# Designing a helical minibinder against a DUF2294 family protein

The target, a DUF2294 family protein from Cyanophyceae: MTGARYQQLELSLAEQIQAFYATQLERQPRQVTCRVFANKLVIFLEDGLSYPEQLLLTAGRVELVQQIRAGLSAILQPKLQSLIEQISKVGVAEVLMTTQLETGLVSISAILAQPLEQVEQP

The starting binder: DDDDDEIELLEKLLRLIARLMRIVASGDSDDARREIERLFERVIDILSRNGDYGSWIFRFVVRVLRLIFRAAGGDIDRLDRAIRKLARDVDDDD

Modelled complex:
């Protein structure tokens, strides 16, 4: 029972975040992985840079890509918080987003306002 | 040569977009709203001059502008009208 809801949340987050990025920036990440434990979510997006960002990075415009990523994170963060709240049915106290430009990995960490009833199991 | 022009266009547009995003993220003041409007018009002007180079650049920039404009509480219908006007201007150049 607890594992089923846990897995459903993880799958739903991965699917909807992948669709969210594809809709916003014209490119889906290659893979989205989500893990939930206690009151925490960790989400990884592989190949998370958009095609324009990849072009600029390849052309050596690293500082500009960093600026774009910072701006996108600041704008996207409240939208991601709302999406996580919709899917998890609990409030989100904090969302942190980090991008590794060398690998294209985007990591999202979220702290839930309260533990999910189903996540206490070892 | 064509690759260089495409990268330079993308870089110019994304520098303006990065400034827009920073302003939107940092606050909501009358000065910030005026700066957002000025930068938006600058982006539209650049796109109107370069309509042949980038259906994918155009689509990407428009999506990011919609994201920014919605986040800033802007009038999406105004943005859509500006985009339609831009599309007509490109066709008229043909």
């Amino acid at each position: 029972m607890t594992g089923a809801r846990y897995q459903q949340l993880e799958l739903s987050l991965a699917e909807q975040i992948q669709a969210f990025y594809a809709t916003q920036l014209e490119r889906q990440p290659r893979q989205v992985t989500c893990r939930v434990f206690a009151n925490k979510l960790v989400i990884f997006l592989e190949d998370g840079l958009s095609y324009p960002e990849q072009l600029l990075l390849t052309a050596g415009r690293v500082e500009l890509v960093q600026q774009i990523r910072a701006g996108l994170s600041a704008i996207l963060q409240p939208k991601l918080q709302s999406l996580i709240e919709q899917i998890s049915k609990v409030g989100v106290a904090e969302v942190l987003m980090t991008t590794q430009l060398e690998t294209g990995l985007v990591s999202i960490s979220a702290i839930l306002a309260q533990p999910l009833e189903q996540v206490e199991q070892p | 040569d064509d690759d260089d022009d495409e990268i330079e266009l993308l870089e110019k547009l994304l520098r303006l977009i990065a400034r827009l995003m920073r302003i939107v993220a940092s606050g909501d003041s009358d000065d910030a709203r005026r700066e957002i409007e000025r930068l938006f018009e600058r982006v539209i002007d650049i796109l109107s001059r370069n309509g042949d180079y980038g259906s994918w650049i155009f689509r990407f920039v428009v999506r990011v502008l919609r994201l920014i404009f919605r986040a800033a509480g802007g009038d999406i219908d105004r943005l859509d009208r500006a985009i339609r006007k831009l599309a007509r201007d490109v066709d008229d150049d043909d």

The site is mostly helical. On the target, P52, L55, L56, L64, I68, L72, I75 and L76 form a hydrophobic surface, accompanied by L25 and the charged E26, R61 and K79. The binder meets it with helices 1 and 3. All structures and binding outcomes here come from computation, not measurement.

Each variant is built on the current lead, initially the starting binder, and compared with it.

## I7L+L14K+R63K

In silico, I7L+L14K+R63K should sharply lower affinity, and no reliable complex emerges. In the lead, binder I7 rests on target L55 and A59, binder L14 on target L56 and I68, and binder R63 hydrogen-bonds to the backbone of target T23. The first and last swaps are conservative, so the lysine placed on a hydrophobic patch at 14 is the likeliest culprit, though it is not isolated.

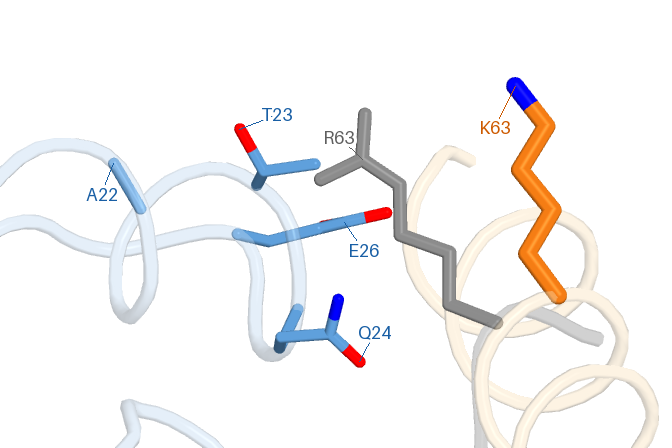
R63K overlaid on the earlier design's pose near target T23 and E26, with the old side chain gray, the new one orange and target residues blue. Each close-up shows one of several predicted models, with close polar atoms joined by dashes; the text goes by what most predictions agree on, which may be fewer bonds.

## E11P+A18I+F60N

With E11P+A18I+F60N in place, predicted binding is far weaker, with no dependable pose. Proline removes binder E11's salt bridge to target R61 and tends to disrupt helices. Isoleucine adds bulk beside target Q67, while asparagine replaces a ring that covers target L25, S50 and P52. Any of these could contribute.

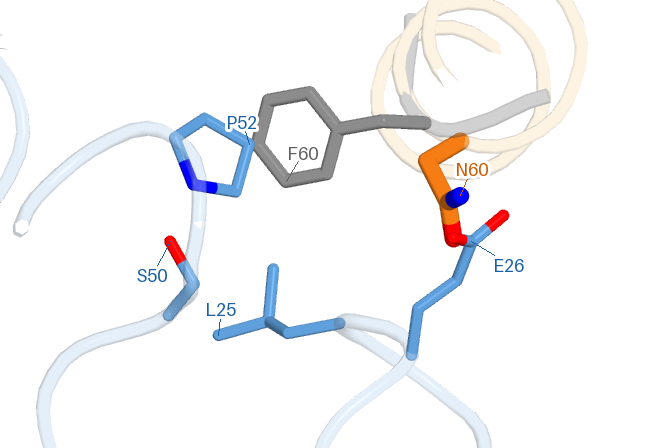
F60N overlaid on the earlier design's pose, with target L25, S50 and P52.

## L10I+A18Y+L67D

If L10I+A18Y+L67D is introduced, binding is likely to be much poorer, and the binder's placement becomes uncertain. Binder L67 normally lies against target I75, L76 and K79. Aspartate might pair with that lysine, but burying its charge beside the hydrophobic residues is probably costly. The reshaped side chain at binder 10 and the large ring at 18 may add strain.

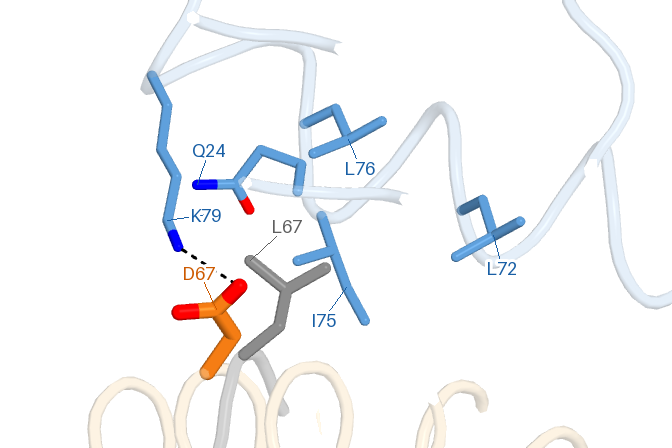
L67D with target I75, L76 and K79.

## R15E+I17V+F60Y

In silico, R15E+I17V+F60Y should leave affinity about the same, so the lead stays. Binder position 15 touches target L64 with either charge, suggesting that its carbon stem makes the contact. Binder V17 only grazes target I68, as isoleucine does. Binder Y60 keeps target S50 and P52 but loses L25, so an aromatic swap appears tolerable here.

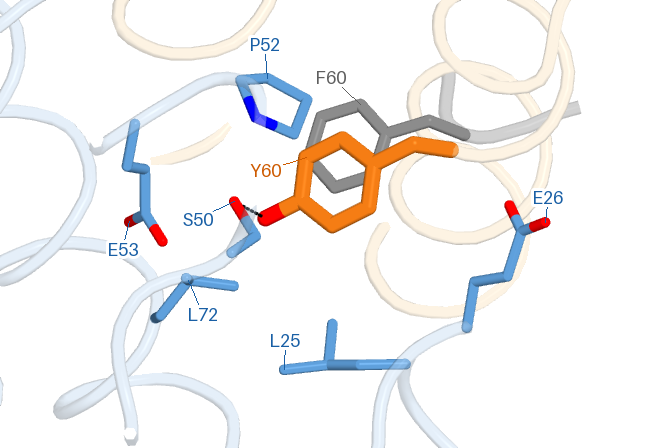
F60Y with target L25, S50 and P52.

## L10F+I17M+V24L

With L10F+I17M+V24L in place, modelled binding is far weaker and no convincing pose appears. Binder L10 fits against target P52, L55 and L56, where a rigid ring may be too large. Binder positions 17 and 24 have little or no target contact in the lead, although changing them could disturb the binder's own packing.

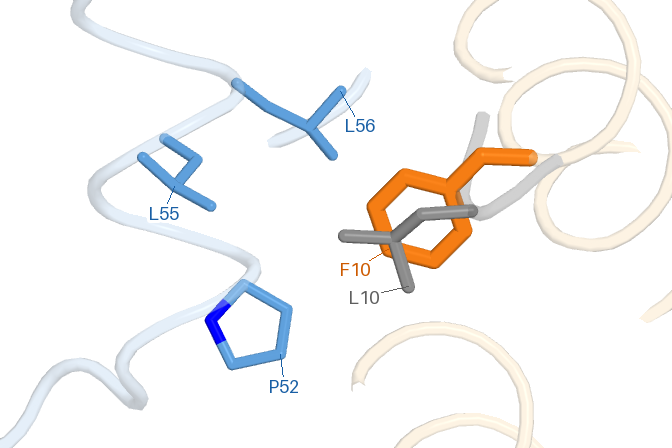
L10F with target P52, L55 and L56.

## L14K+F60T

If L14K+F60T is introduced, binding is likely to be much poorer, with no trustworthy complex. Binder 14 again carries a charge where leucine meets target L56 and I68, and threonine at 60 offers little surface for target L25 and P52. Both mutations plausibly weaken the hydrophobic center of the interface.

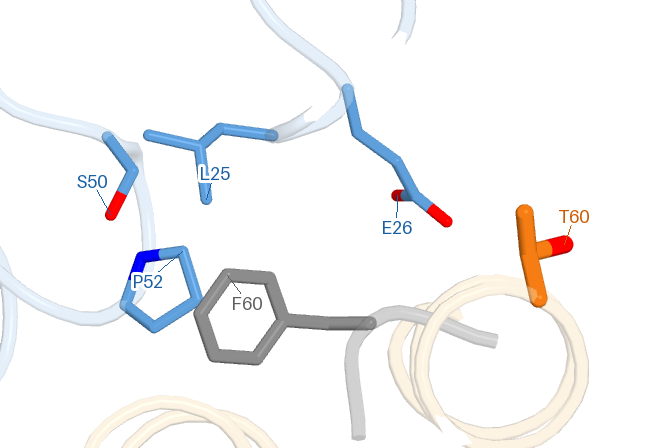
F60T overlaid on the earlier design's pose, with target L25, S50 and P52.

## L10E+L67F

In silico, L10E+L67F should greatly lower affinity, and the binder finds no clear position. Glutamate at binder 10 would face target P52, L55 and L56, none of which can offset its charge. Phenylalanine at 67 stays hydrophobic but may crowd target I75 and L76. Their effects cannot be separated.

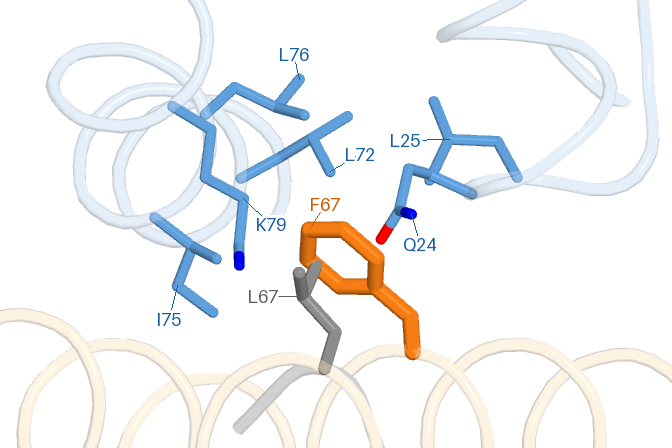
L67F with target L72, I75 and L76.

## L10V+A18V+A71V

With L10V+A18V+A71V in place, predicted binding is about the same, and the lead is unchanged. Binder V10 retains leucine's partners, V18 reaches target I68 as well as Q67, and V71 settles against target I75. Elsewhere, binder E6, F60 and V64 pick up target L55, E53 and L72, respectively. Modest aliphatic changes seem to fit, but additional contacts need not improve the prediction.

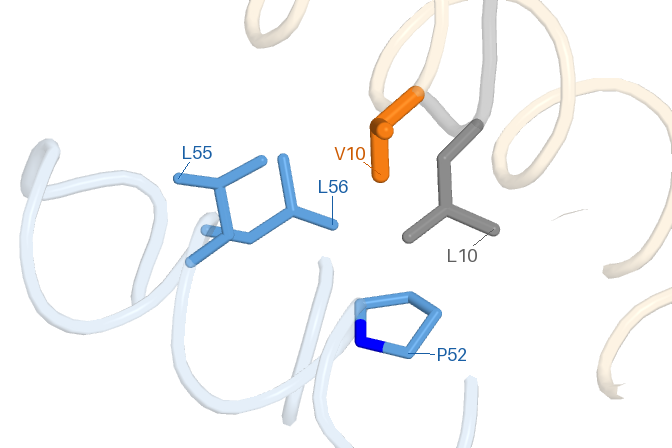
L10V with target P52, L55 and L56.

## D1P+R63I

If D1P+R63I is introduced, binding is likely to be comparable, so neither mutation is kept. Binder position 1 makes no lasting target contact either way. Isoleucine at 63 gives up the hydrogen bond to target T23, stays against E26 and adds L25. Hydrophobic contact may be compensating for the lost polar one.

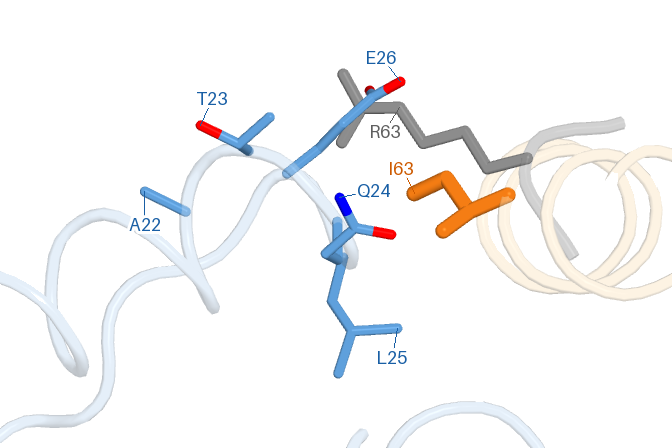
R63I with target T23, L25 and E26.

## M21S+F60Y+R63Y

In silico, M21S+F60Y+R63Y should reduce affinity severely, leaving no credible pose. Binder M21 spans target I68, G71, L72 and I75, a surface that serine is too short and polar to cover. Since F60Y is tolerated in an earlier variant, suspicion falls on M21S, on R63Y or on crowding between the two tyrosines.

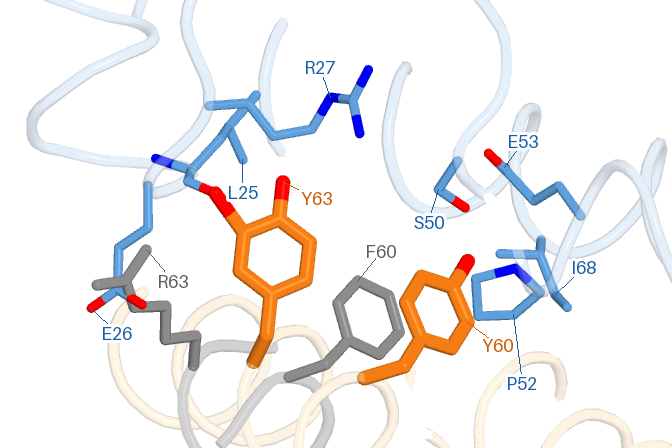
F60Y and R63Y with target L25, E26, S50 and P52.

## M21Y+R59Q+R63E

With M21Y+R59Q+R63E in place, computed binding is far weaker and the complex is poorly defined. Tyrosine may not fit where flexible binder M21 lies over target G71. Meanwhile, R59Q removes a salt bridge to target E26, and R63E puts a like charge beside that glutamate. Both shape and charge could be responsible.

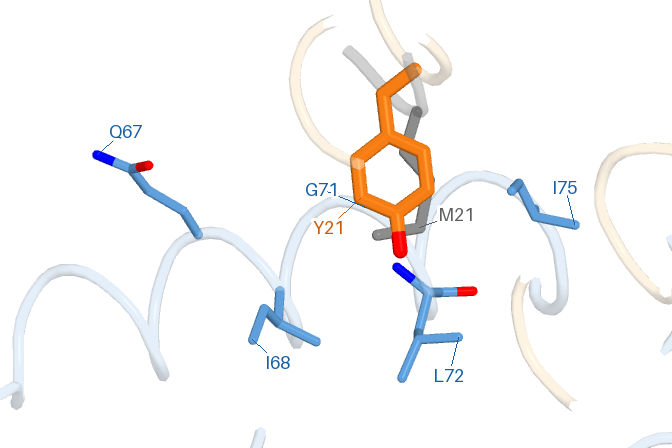
M21Y with target I68, G71, L72 and I75.

## M21I+W56M+V64D

If M21I+W56M+V64D is introduced, binding is likely to be much poorer. Binder I21 preserves methionine's contacts, but M56 touches only target Y51, whereas tryptophan also covers P52 and L55. Binder D64 forms a salt bridge with target R27, which also sits close to the like-charged binder R63. Lost aromatic packing and a charge beside the hydrophobic interface probably outweigh that new pairing.

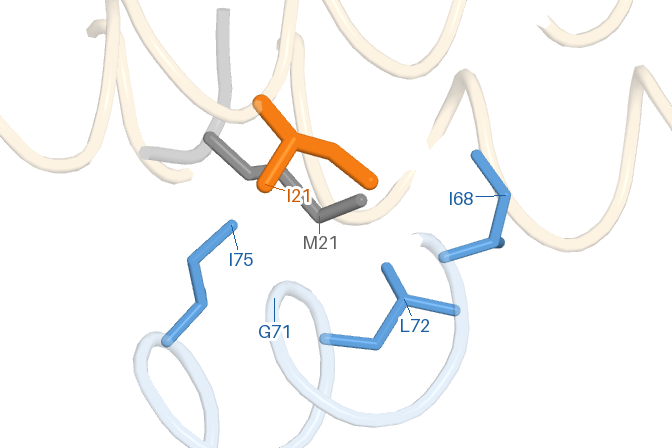
M21I with target I68, G71, L72 and I75.

## M21Q+R63K

In silico, M21Q+R63K should lower affinity by a wide margin. Glutamine is roughly methionine's size, yet binder Q21 keeps only target G71, losing I68, L72 and I75. Binder K63 trades the backbone hydrogen bond for a salt bridge to target E26, and binder I17 gains target I68. These gains apparently cannot replace the hydrophobic cover at 21, although the lysine may share the blame.

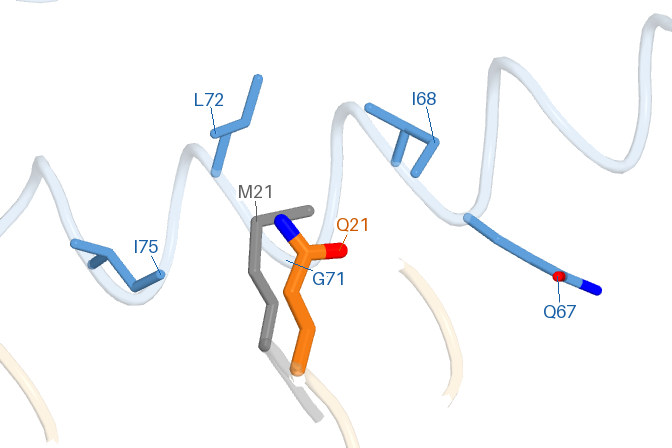
M21Q with target I68, G71, L72 and I75.

## F60Y+V64L

With F60Y+V64L in place, predicted binding is stronger, and this variant becomes the current lead. Binder Y60 rests on target P52, giving up L25 and S50, while the longer L64 just reaches target L72. Binder I17 gains target I68, and binder L14 loses target L56. F60Y brings no gain alongside R15E and I17V, so V64L or the pairing may matter, but the contacts offer no clear explanation.

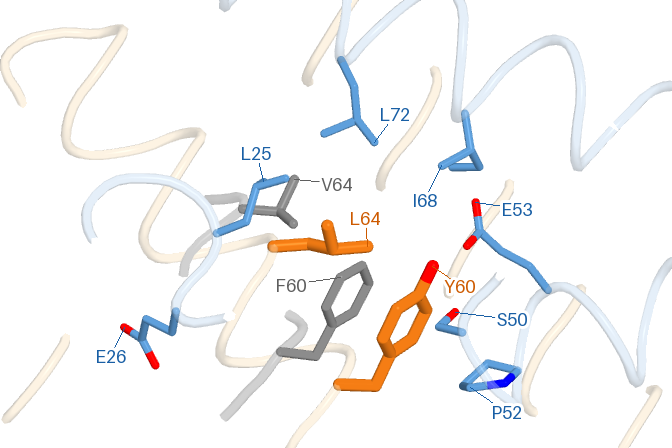
F60Y and V64L with target L25, P52 and L72.

## A18F+L67W+I68V

If A18F+L67W+I68V is introduced, binding is likely to be much poorer than for the new lead. Binder W67 extends beyond target Q24 and I75 to L25, L72 and L76, and binder F18 leans on target Q67. Binder V68 loses a faint contact with target I75, and binder I17 leaves target I68. The large rings may be nudging the helices out of their preferred fit.

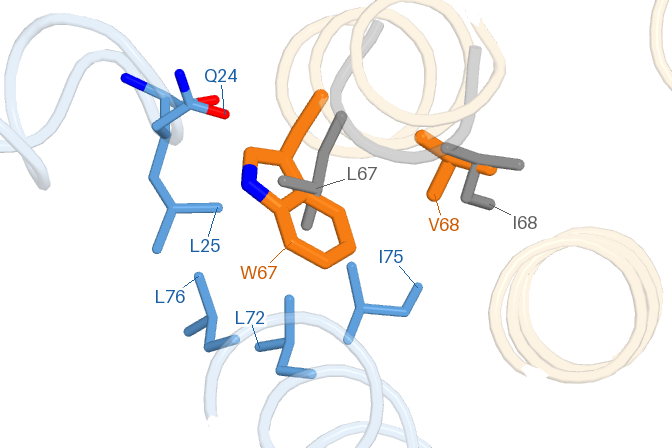
L67W and I68V with target Q24, L72, I75 and L76.

## D52K+R63I

In silico, D52K+R63I should not appreciably alter affinity, and the lead stands. Binder position 52 lies in a loop without steady target contact, whichever charge it carries. In this lead, binder R63 already lies against target L25 and E26, and isoleucine does the same, again suggesting that the positive charge is dispensable.

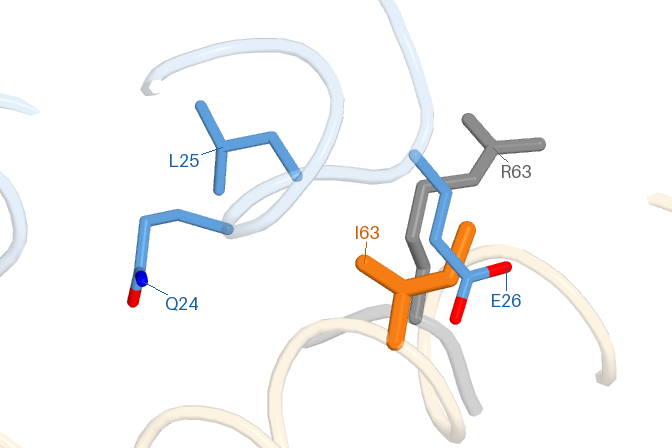
R63I with target Q24, L25 and E26.

## A18M+W56V+Y60V

With A18M+W56V+Y60V in place, modelled binding is far weaker, without a well-defined pose. Binder W56 covers target Y51, P52 and L55, and binder Y60 also meets P52. Flat rings pack well against proline, and valines probably leave it poorly covered. Methionine at binder 18 adds bulk near target Q67 and may contribute.

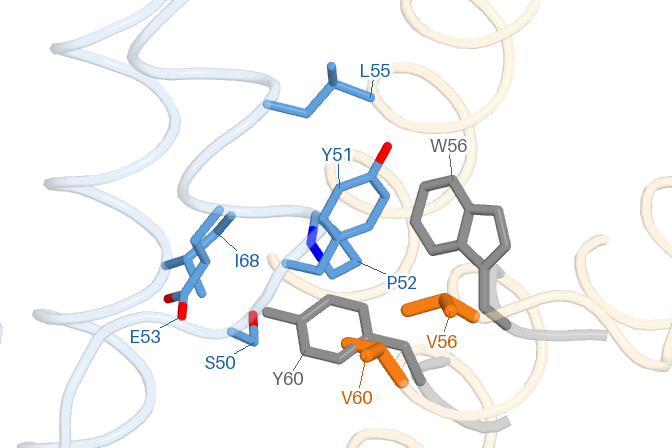
W56V and Y60V with target Y51, P52 and L55.

## I7L+E11W

If I7L+E11W is introduced, binding is likely to be poorer. Binder L7 keeps target L55 and A59. Binder W11 still lies against target R61 and L64 but cannot form glutamate's salt bridge to R61. Losing that charge pair is the most plausible cause.

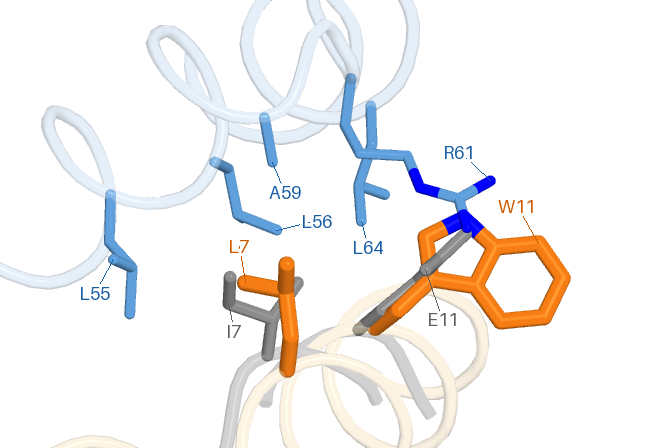
E11W and I7L with target L55, A59, R61 and L64.

## V43I+F58L+R63I

In silico, V43I+F58L+R63I should raise affinity, and it takes over as the current lead. Binder positions 43, in helix 2, and 58, in helix 3, make no steady target contact before or after. Binder I63 retains target L25 and E26, while binder Y60 gains target S50 and E53. Because R63I brings no gain in other combinations, repacking within the binder may be seating helix 3 better, though no single mutation can be credited.

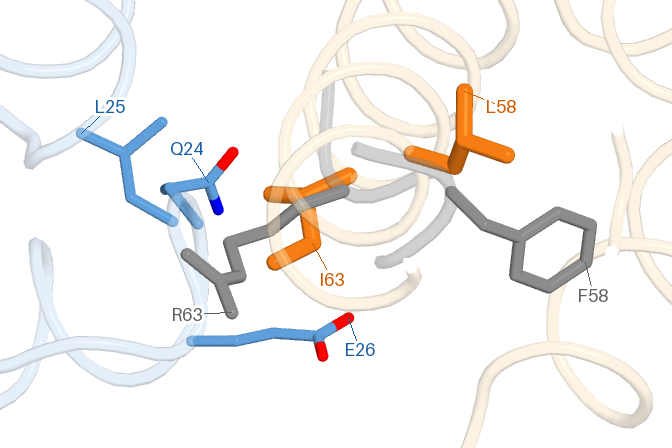
R63I and F58L with target Q24, L25 and E26.

## The final design

The best design carries V43I+F58L+F60Y+R63I+V64L. It has a confidently modelled interface and is predicted to bind far better than the starting binder.

Its sequence: DDDDDEIELLEKLLRLIARLMRIVASGDSDDARREIERLFERIIDILSRNGDYGSWILRYVVILLRLIFRAAGGDIDRLDRAIRKLARDVDDDD

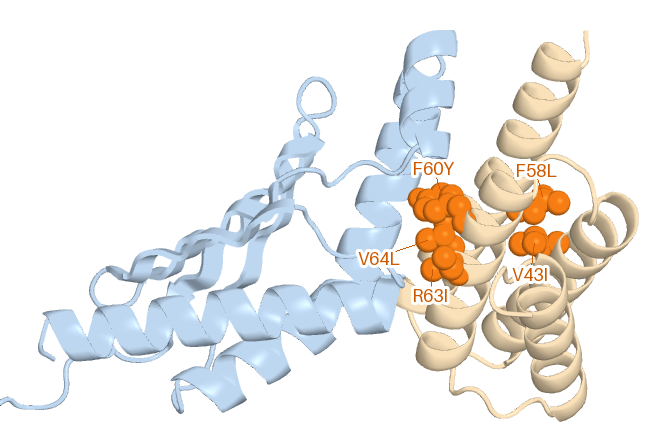
The final complex, with the target pale blue, the binder pale orange and side chains that differ from the start as orange spheres.

## What this target wants from a binder

The predictions favor a continuous hydrophobic face across two helices. On binder helix 1, that means leucine or valine at 10 against target P52 and L56, leucine at 14 against target L64 and I68, and methionine at 21 across target I68, G71, L72 and I75. A small residue, alanine or valine, suits binder 18.

On binder helix 3, they favor tryptophan at 56 and tyrosine or phenylalanine at 60 around target P52, with leucine at 67 against target I75 and L76. Binder 63 accepts isoleucine or arginine beside target L25 and E26, and leucine at binder 64 accompanies a predicted gain. At the rim, binder E11 pairs with target R61, and an arginine pairs with target E26, supplied by binder R59 at the start and R66 in the final model.

The predictions argue against charges at binder 10, 14, 64 or 67, polar residues at 21, loss of the rings at 56 and 60, and bulky aromatics at 10, 18, 21 or 67. Since these mutations are all tested in combination, each warning is an inference from the overall pattern.